User: The target is a eukaryotic tautomerase: MPTVTIDTSATIADTAVPELINAMSLVLSKAAGAPPEHVHINLRTACTMTWGSKLGGRDGNPHTAQLRLTLGSPLEAAPKNAIITGICELLAPHVPKASTQFYFENVSIDNLAIDGLLLPDLIARDAPKA
The starting antibody Fv, numbered sequentially along each chain, is: VH: QVQLQQSGAELVKPGASVKLSCKASGYTFTLYLMYWVKQRPGQGLEWIGEIFPFNDDINFNEKFKSKATLTVDKSSSTAYMQLSSLTSEDSAVYYCTRYDSDSYWGQGTLVTVSA VL: DIQMTQSPASLSVSVGETVTITCRASENIWFNLAWYQQKQGKSPQLLVYAASKLADGVPSRFSGSGSGTQYSLKINSLQSEDFGSYYCQHYSKYPNTFGGGTKLEIK

Modelled complex:
Amino acid sequence: MPTVTIDTSATIADTAVPELINAMSLVLSKAAGAPPEHVHINLRTACTMTWGSKLGGRDGNPHTAQLRLTLGSPLEAAPKNAIITGICELLAPHVPKASTQFYFENVSIDNLAIDGLLLPDLIARDAPKA
Amino acid sequence: QVQLQQSGAELVKPGASVKLSCKASGYTFTLYLMYWVKQRPGQGLEWIGEIFPFNDDINFNEKFKSKATLTVDKSSSTAYMQLSSLTSEDSAVYYCTRYDSDSYWGQGTLVTVSA
Amino acid sequence: DIQMTQSPASLSVSVGETVTITCRASENIWFNLAWYQQKQGKSPQLLVYAASKLADGVPSRFSGSGSGTQYSLKINSLQSEDFGSYYCQHYSKYPNTFGGGTKLEIK
């Protein structure tokens, strides 16, 4: 289940957020080979962030964004590039691609938990019986 | 208000092609996935495939990959599905649906293939 | 492909009864399951998403539950407007297949 945290100095209207999140989920889903419903996005807007030692979006400084993607397995370069290109296009009305940073991180399924259980324990609990 | 308006019923001959349309309004067309679904009379629902108008990315149910062609016209916010080499098995109601947490469906287009 | 086995295929019940419709997935779908209602001659309408969350405007007599490979739709105190066909659909991976459907008929 891909998880993405997005921090940006840009302000994004509440009415635009649902559409933006939906499209971002689709870009990530298709690149990572997961359904959109397995992509979890934390979007934080209007953040106090620096770019080039100045506040993003103030005094002529461009807005900035940082994306941290947590994946269960490494992606090849081509899927990574599809994510970068698609997300930069979606954010373009708000943040220049030149000040948008991406971090791709991997977390073993042994280090994931949901429903109060580690994922291997959850899989074992919910396995079909013969 | 989200609305998906589908084209009218089609009566066509076997072997012909037909192009169905689905005009979207009330939302940003390029930012949502569009599904196509088949329902034969008295039968269940079958997922045909999807198109993402943002980048024209298409995924098909393998059963329909050689039968259906999906396209969009972004300027008119309209999705299209062309069905080729029609047989009686293609006689059905075809739905477009915007699939997300707020599911929206067109009214359906009846296609009847009759010799 | 994930196979969705929906049961029963049809059900005749009286107004006021409680019904349960089930779907079994061939693998874990992680709560990525929707339920749709389709009345005769109409488009499907979403009832439940994420296995248990009611769509806007859906009466509270409908409820969804389940986890892993087993999911259910329950209708408490059935009303005359509840007859029609019901479908589950998973969206855990492509293709997002539907169950075979349940035709709910009023006795």
């Amino acid at each position: 289940m891909p998880t993405v945290t997005i921090d940006t100095s840009a302000t994004i209207a509440d009415t635009a957020v649902p559409e933006l999140i939906n499209a971002m989920s689709l870009v990530l889903s298709k690149a990572a080979g997961a359904p959109p419903e397995h992509v979890h996005i934390n979007l934080r807007t209007a953040c106090t962030m620096t770019w080039g030692s100045k506040l993003g979006g103030r005094d002529g400084n461009p807005h900035t964004a940082q994306l941290r993607l947590t994946l269960g397995s490494p992606l090849e370069a081509a899927p990574k590039n599809a994510i970068i290109t698609g997300i930069c296009e979606l954010l373009a009305p708000h943040v220049p691609k030149a000040s948008t940073q991406f971090y791709f991180e991997n977390v073993s399924i042994d280090n994931l938990a949901i429903d109060g259980l580690l994922l291997p324990d959850l899989i074992a609990r919910d396995a079909p019986k013969a | 208000q989200v609305q998906l308006q589908q084209s009218g019923a089609e009566l066509v001959k076997p072997g012909a092609s037909v192009k169905l349309s689905c005009k979207a309004s009330g939302y940003t067309f390029t930012l949502y996935l569009m599904y196509w679904v088949k329902q034969r009379p008295g039968q269940g629902l079958e997922w045909i495939g999807e198109i993402f108008p943002f980048n024209d990315d298409i995924n098909f149910n393998e059963k329909f990959k050689s039968k259906a062609t999906l396209t969009v016209d972004k300027s008119s916010s309209t999705a299209y599905m062309q069905l080729s080499s029609l047989t009686s098995e293609d006689s059905a109601v075809y739905y477009c649906t915007r699939y997300d947490s707020d599911s929206y469906w067109g009214q359906g287009t009846l296609v009847t293939v009759s010799a | 492909d994930i196979q969705m086995t929906q049961s029963p295929a049809s059900l005749s019940v009286s107004v006021g009864e409680t019904v349960t419709i089930t779907c079994r997935a061939s693998e874990n779908i992680w709560f990525n399951l929707a339920w749709y209602q389709q009345k005769q001659g109409k488009s499907p309408q979403l009832l439940v998403y994420a296995a248990s969350k009611l769509a806007d405007g859906v009466p509270s007599r409908f409820s969804g539950s389940g986890s892993g490979t087993q999911y259910s739709l329950k209708i408490n105190s059935l009303q005359s407007e509840d007859f029609g066909s019901y479908y589950c659909q998973h969206y855990s991976k492509y293709p997002n297949t539907f169950g075979g459907g349940t035709k709910l008929e009023i006795k």

Expert: Every structure and outcome here comes from a model's prediction, not from an experiment.

User: What happens with VH Y99Q and VL F31K?

Expert: The pair is computed to be favorable and becomes the incumbent. VH Tyr99 in CDR-H3 only grazes target Glu37, and neither new residue holds a steady contact. Elsewhere, VL Asn28 gains a hydrogen bond to the backbone of target Asp126, and VL Trp30 packs against that residue. The benefit may be indirect, and neither swap can be credited alone.

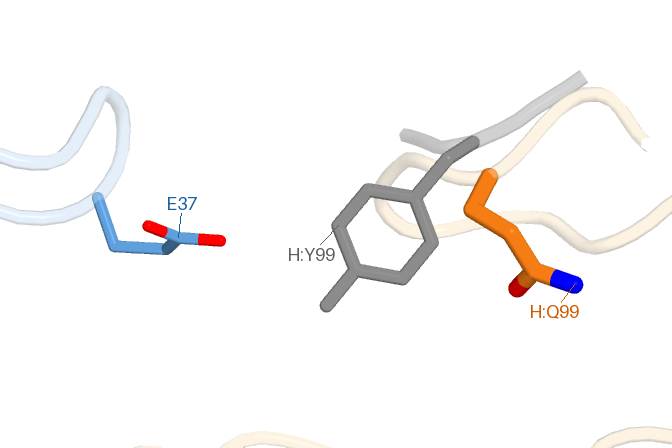
VH Y99Q near target Glu37, with the old side chain gray, the new one orange and target residues blue. Here and below, any dashes link polar atoms that lie close in one sampled model; a bond that most other predictions lack is treated as absent in the text.

User: And VH L31H, in CDR-H1?

Expert: This swap is computed to be favorable and is carried forward. Like leucine, VH His31 packs against target Glu19 and Ala23 and makes a backbone hydrogen bond to Asn22, but it also reaches Leu90. The flat ring probably fits better between these helical residues.

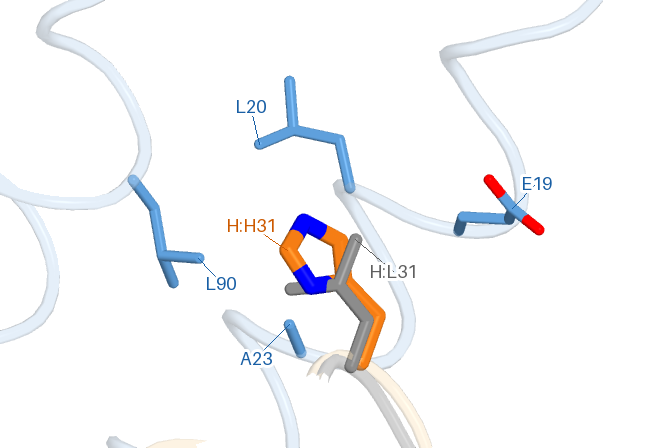
VH L31H with target Glu19, Leu20, Ala23 and Leu90.

User: What about VH D100A with VL N32V?

Expert: Together they are computed to be favorable, giving a new incumbent. VH Ala100 loses the aspartate's faint touch on target Asn22. In CDR-L1, VL Val32 trades asparagine's hydrogen bond to target Glu37 for packing across Pro35, Glu37 and His38, which plausibly suits a small nonpolar side chain. VH Gln99 now hydrogen-bonds to target Asn22 and VL Tyr91 to Glu37, while VL Trp30 packs against His38.

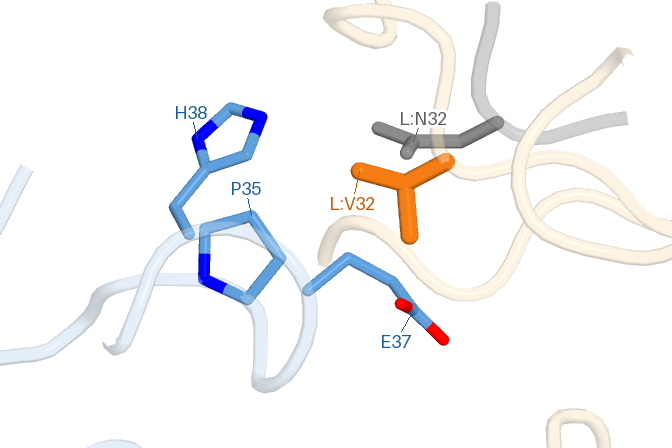
VL N32V with target Pro35, Glu37 and His38.

User: How do VH Y27H and VH F52D fare?

Expert: They are computed to be unfavorable. VH residue 27 just brushes target Glu19 either way. In CDR-H2, VH Asp52 forms a salt bridge with target Lys30 but gives up phenylalanine's packing against Ala23 and Leu26. Lys30 also loses its salt bridge to VH Glu50 and its hydrogen bond to VL Tyr94. The new acid seems to displace existing partners while uncovering nonpolar surface.

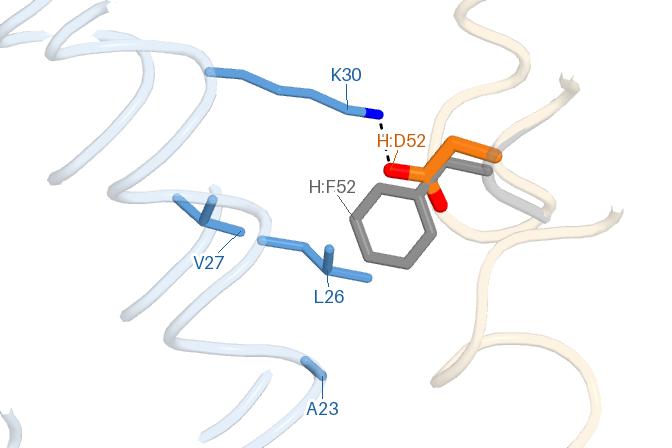
VH F52D with target Ala23, Leu26, Val27 and Lys30.

User: Suppose we take VL W30M and VL V32N.

Expert: That variant is also computed to be unfavorable. VL Met30 still packs against target His38, but lacks tryptophan's backbone hydrogen bond there and its contact with Ile123. VL Asn32 only skims the patch valine covers, and VL Tyr91 loses its hydrogen bond to target Glu37. Looser CDR-L1 packing is the likely cause.

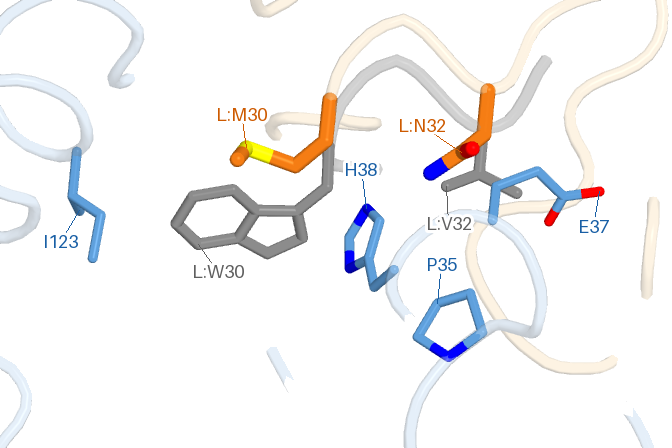
VL W30M and V32N with target Pro35, Glu37, His38 and Ile123.

User: And VH F52L by itself?

Expert: Leucine there is computed to be unfavorable. It keeps target Leu26 and Lys30 but no longer reaches Ala23. This suggests that being hydrophobic is not enough, and that the ring's breadth matters along this helix.

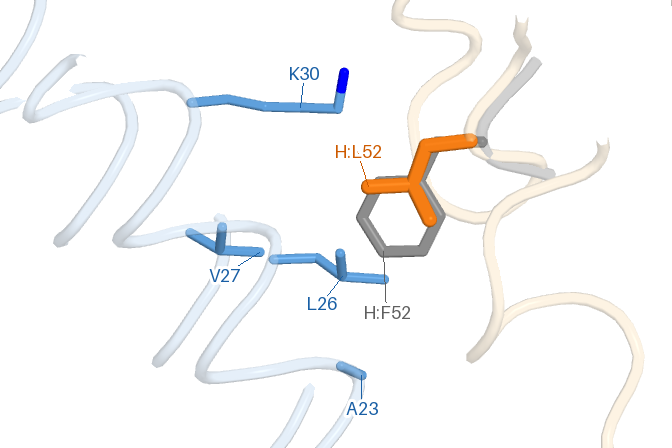
VH F52L with target Ala23, Leu26, Val27 and Lys30.

User: What does VH D57E do?

Expert: It is computed to be neutral, so the incumbent stays. The longer acid in CDR-H2 still rests against target Lys30 but loses the salt bridge. That bridge appears dispensable, perhaps because VH Glu50 also pairs with the lysine.

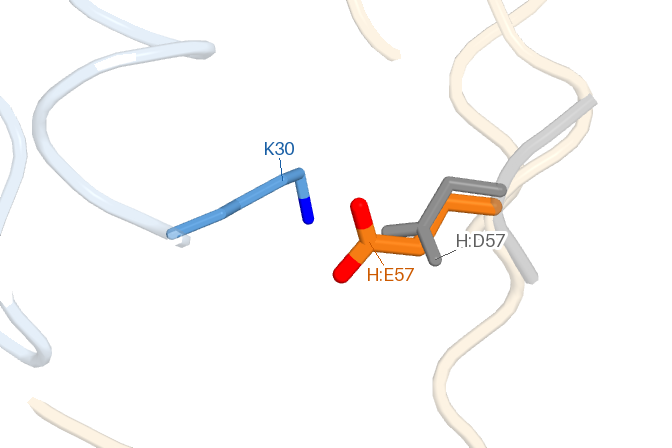
VH D57E beside target Lys30.

User: How about VH T28P with VH L33F?

Expert: This CDR-H1 pair is computed to be strongly unfavorable. In the incumbent, VH Thr28 hydrogen-bonds to target Glu19 through backbone and side chain, and VH Leu33 packs against Leu26. The variant cannot be placed reliably, so its contacts are unknown. Proline has neither a backbone NH nor a hydroxyl, and phenylalanine may crowd the helix; either could be responsible.

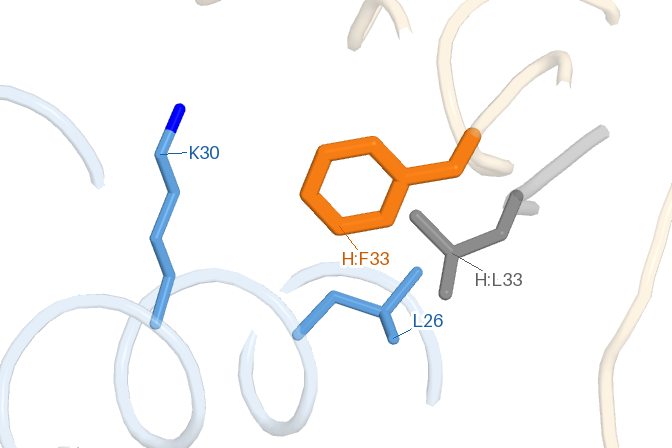
VH L33F with target Leu26 and Lys30.

User: What of VL S92T and VL Y94T, in CDR-L3?

Expert: The change is computed to be neither favorable nor unfavorable and is not kept. VL residue 92 grazes target Pro35 either way, while VL Thr94 drops tyrosine's hydrogen bond to Lys30. That bond seems to contribute little.

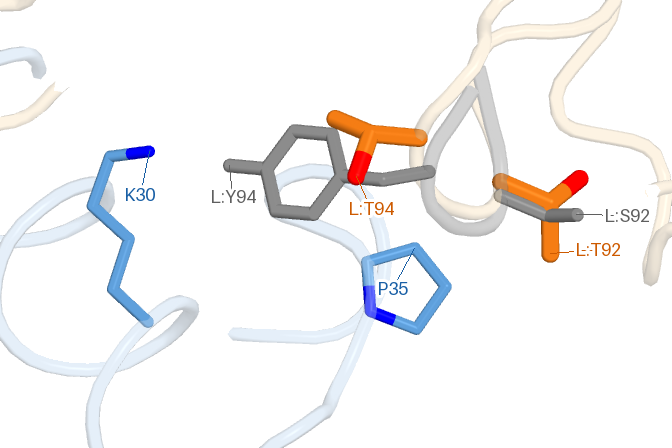
VL S92T and Y94T with target Lys30 and Pro35.

User: And VH L33P plus VH S101V?

Expert: These are computed to be unfavorable by a wide margin. VH Pro33 still packs against target Leu26, and VH Val101 loses only serine's slight touch on Glu37. However, VH Phe52 and VL Tyr94 lose their hold on target Lys30, and VH Gln99 its bond to Asn22. Proline's rigid backbone or valine's branching may shift the neighboring loops.

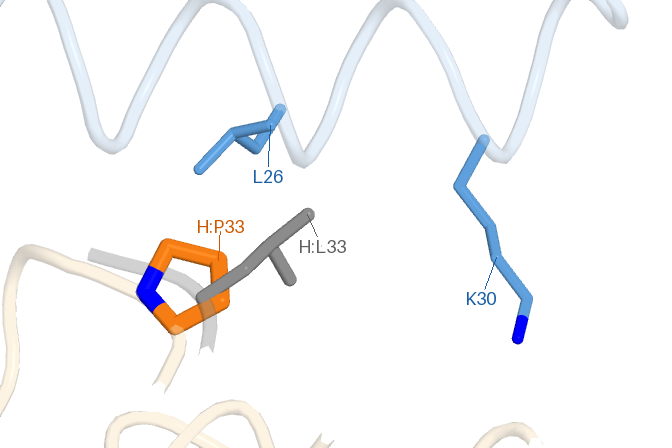
VH L33P with target Leu26 and Lys30.

User: What comes of VH F52V with VL Y91F?

Expert: The combination is computed to be strongly unfavorable. VH Val52 loses target Ala23 and scarcely reaches Leu26 and Lys30, and the VH Asp57 salt bridge disappears. Without a hydroxyl, VL Phe91 loses the hydrogen bond to target Glu37 and only skims it. The result fits a need for a large ring at VH 52, though both swaps may contribute.

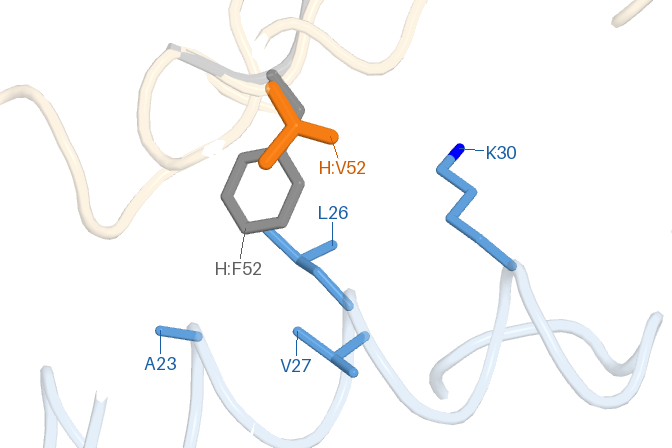
VH F52V with target Ala23, Leu26, Val27 and Lys30.

User: What about VH E50M and VH D57R?

Expert: The effect is computed to be unfavorable, and large. Both original acids form salt bridges with target Lys30, whereas the variant has no trustworthy predicted arrangement. Removing both and putting a positive charge near the lysine probably turns attraction into repulsion.

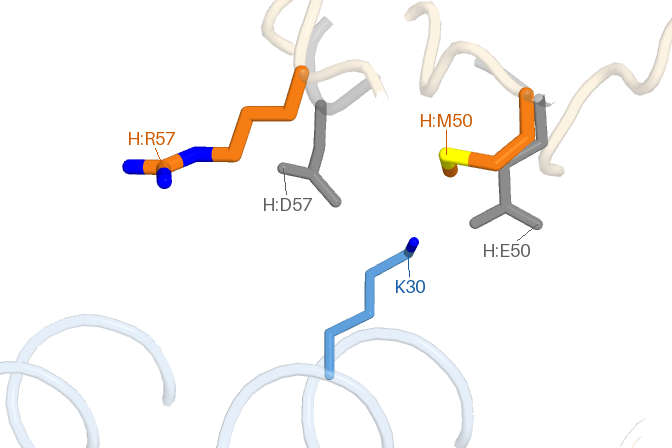
VH E50M and D57R near target Lys30, with the variant laid onto the incumbent's pose.

User: And VH Y32D?

Expert: Aspartate at this CDR-H1 position is computed to be unfavorable. Tyrosine's packing against target Glu19 and Asn22 gives way to a hydrogen bond with Asn22, while VH Phe52 picks up Val27. Those gains apparently cannot replace the ring, and an acid near Glu19 may be repelled.

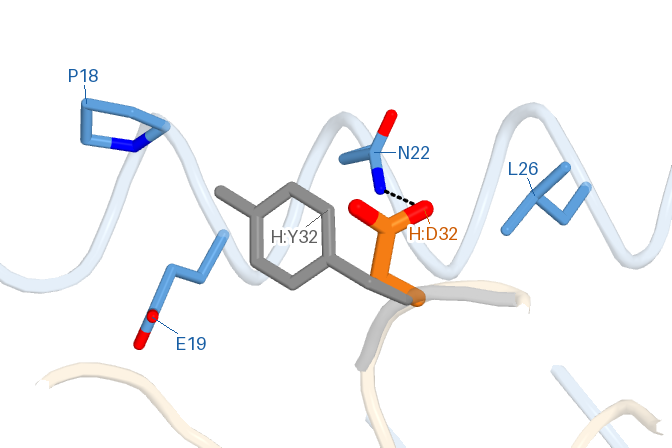
VH Y32D with target Pro18, Glu19, Asn22 and Leu26.

User: How does VH F54L compare?

Expert: It is computed to be about level with the incumbent, which stays. In CDR-H2, VH Leu54 keeps target Glu89 and Leu90 but loses Val27 and Gly86. VH Phe52 takes up Val27, which may compensate.

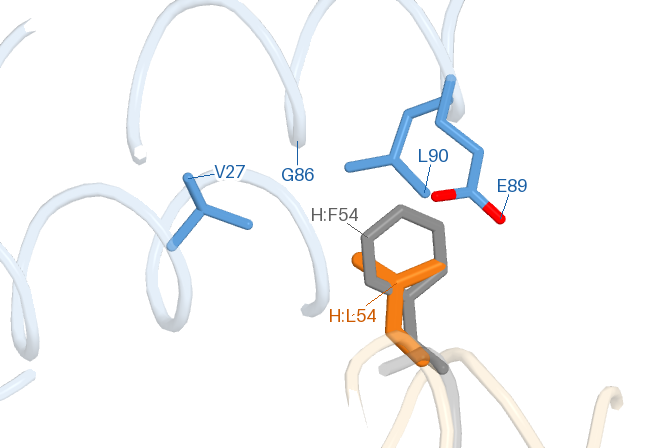
VH F54L with target Val27, Gly86, Glu89 and Leu90.

User: And VL Y91F with VL S92D?

Expert: This pair is computed to be neutral and is not adopted. VL Phe91 loses target Glu37, VL Asp92 lightly touches Pro35 and His38, and VL Trp30 gains packing against Leu119 and Leu122. Since Y91F is tolerated here, VH F52V is the likelier cause of the earlier large loss, although compensation is possible.

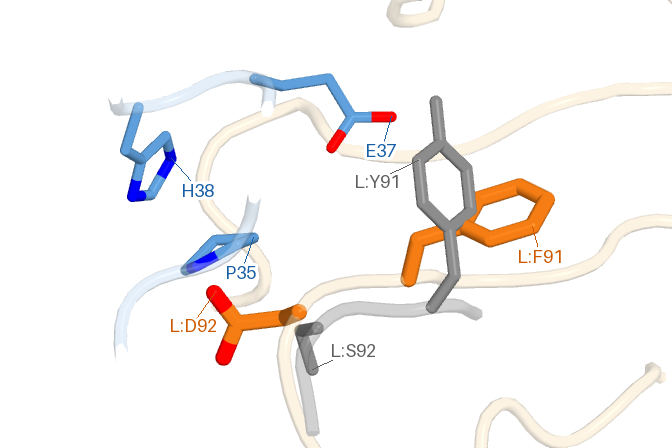
VL Y91F and S92D with target Pro35, Glu37 and His38.

User: Which design is best overall, and what does this target want?

Expert: The best carries VH L31H, Y99Q and D100A with VL F31K and N32V. It is computed to be far more favorable than the start, with a confidently predicted interface: VH: QVQLQQSGAELVKPGASVKLSCKASGYTFTHYLMYWVKQRPGQGLEWIGEIFPFNDDINFNEKFKSKATLTVDKSSSTAYMQLSSLTSEDSAVYYCTRQASDSYWGQGTLVTVSA VL: DIQMTQSPASLSVSVGETVTITCRASENIWKVLAWYQQKQGKSPQLLVYAASKLADGVPSRFSGSGSGTQYSLKINSLQSEDFGSYYCQHYSKYPNTFGGGTKLEIK

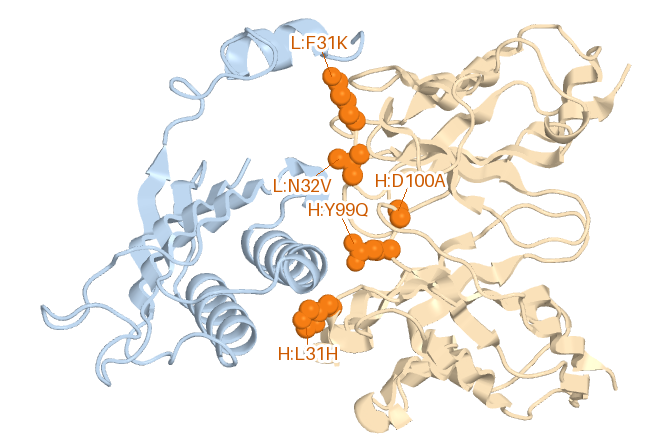
The final complex, with the target pale blue, the binder pale orange and changed side chains as orange spheres.

The predictions favor broad packing along the target's helix from Glu19 to Lys30: histidine at VH 31, tyrosine at VH 32 and phenylalanine at VH 52, with phenylalanine or leucine at VH 54. They also favor acids near target Lys30, supplied by VH 50 and 57. Around target Pro35, Glu37 and His38, tryptophan at VL 30 with valine at VL 32 does best, while CDR-L3 looks more tolerant.

VH Thr28 and Leu33 are best retained, though they are only tested in paired swaps. The predictions argue against smaller side chains at VH 52, trading the packed rings for aspartate, prolines at VH 28 or 33, and replacing the acids around target Lys30 with neutral and positive residues.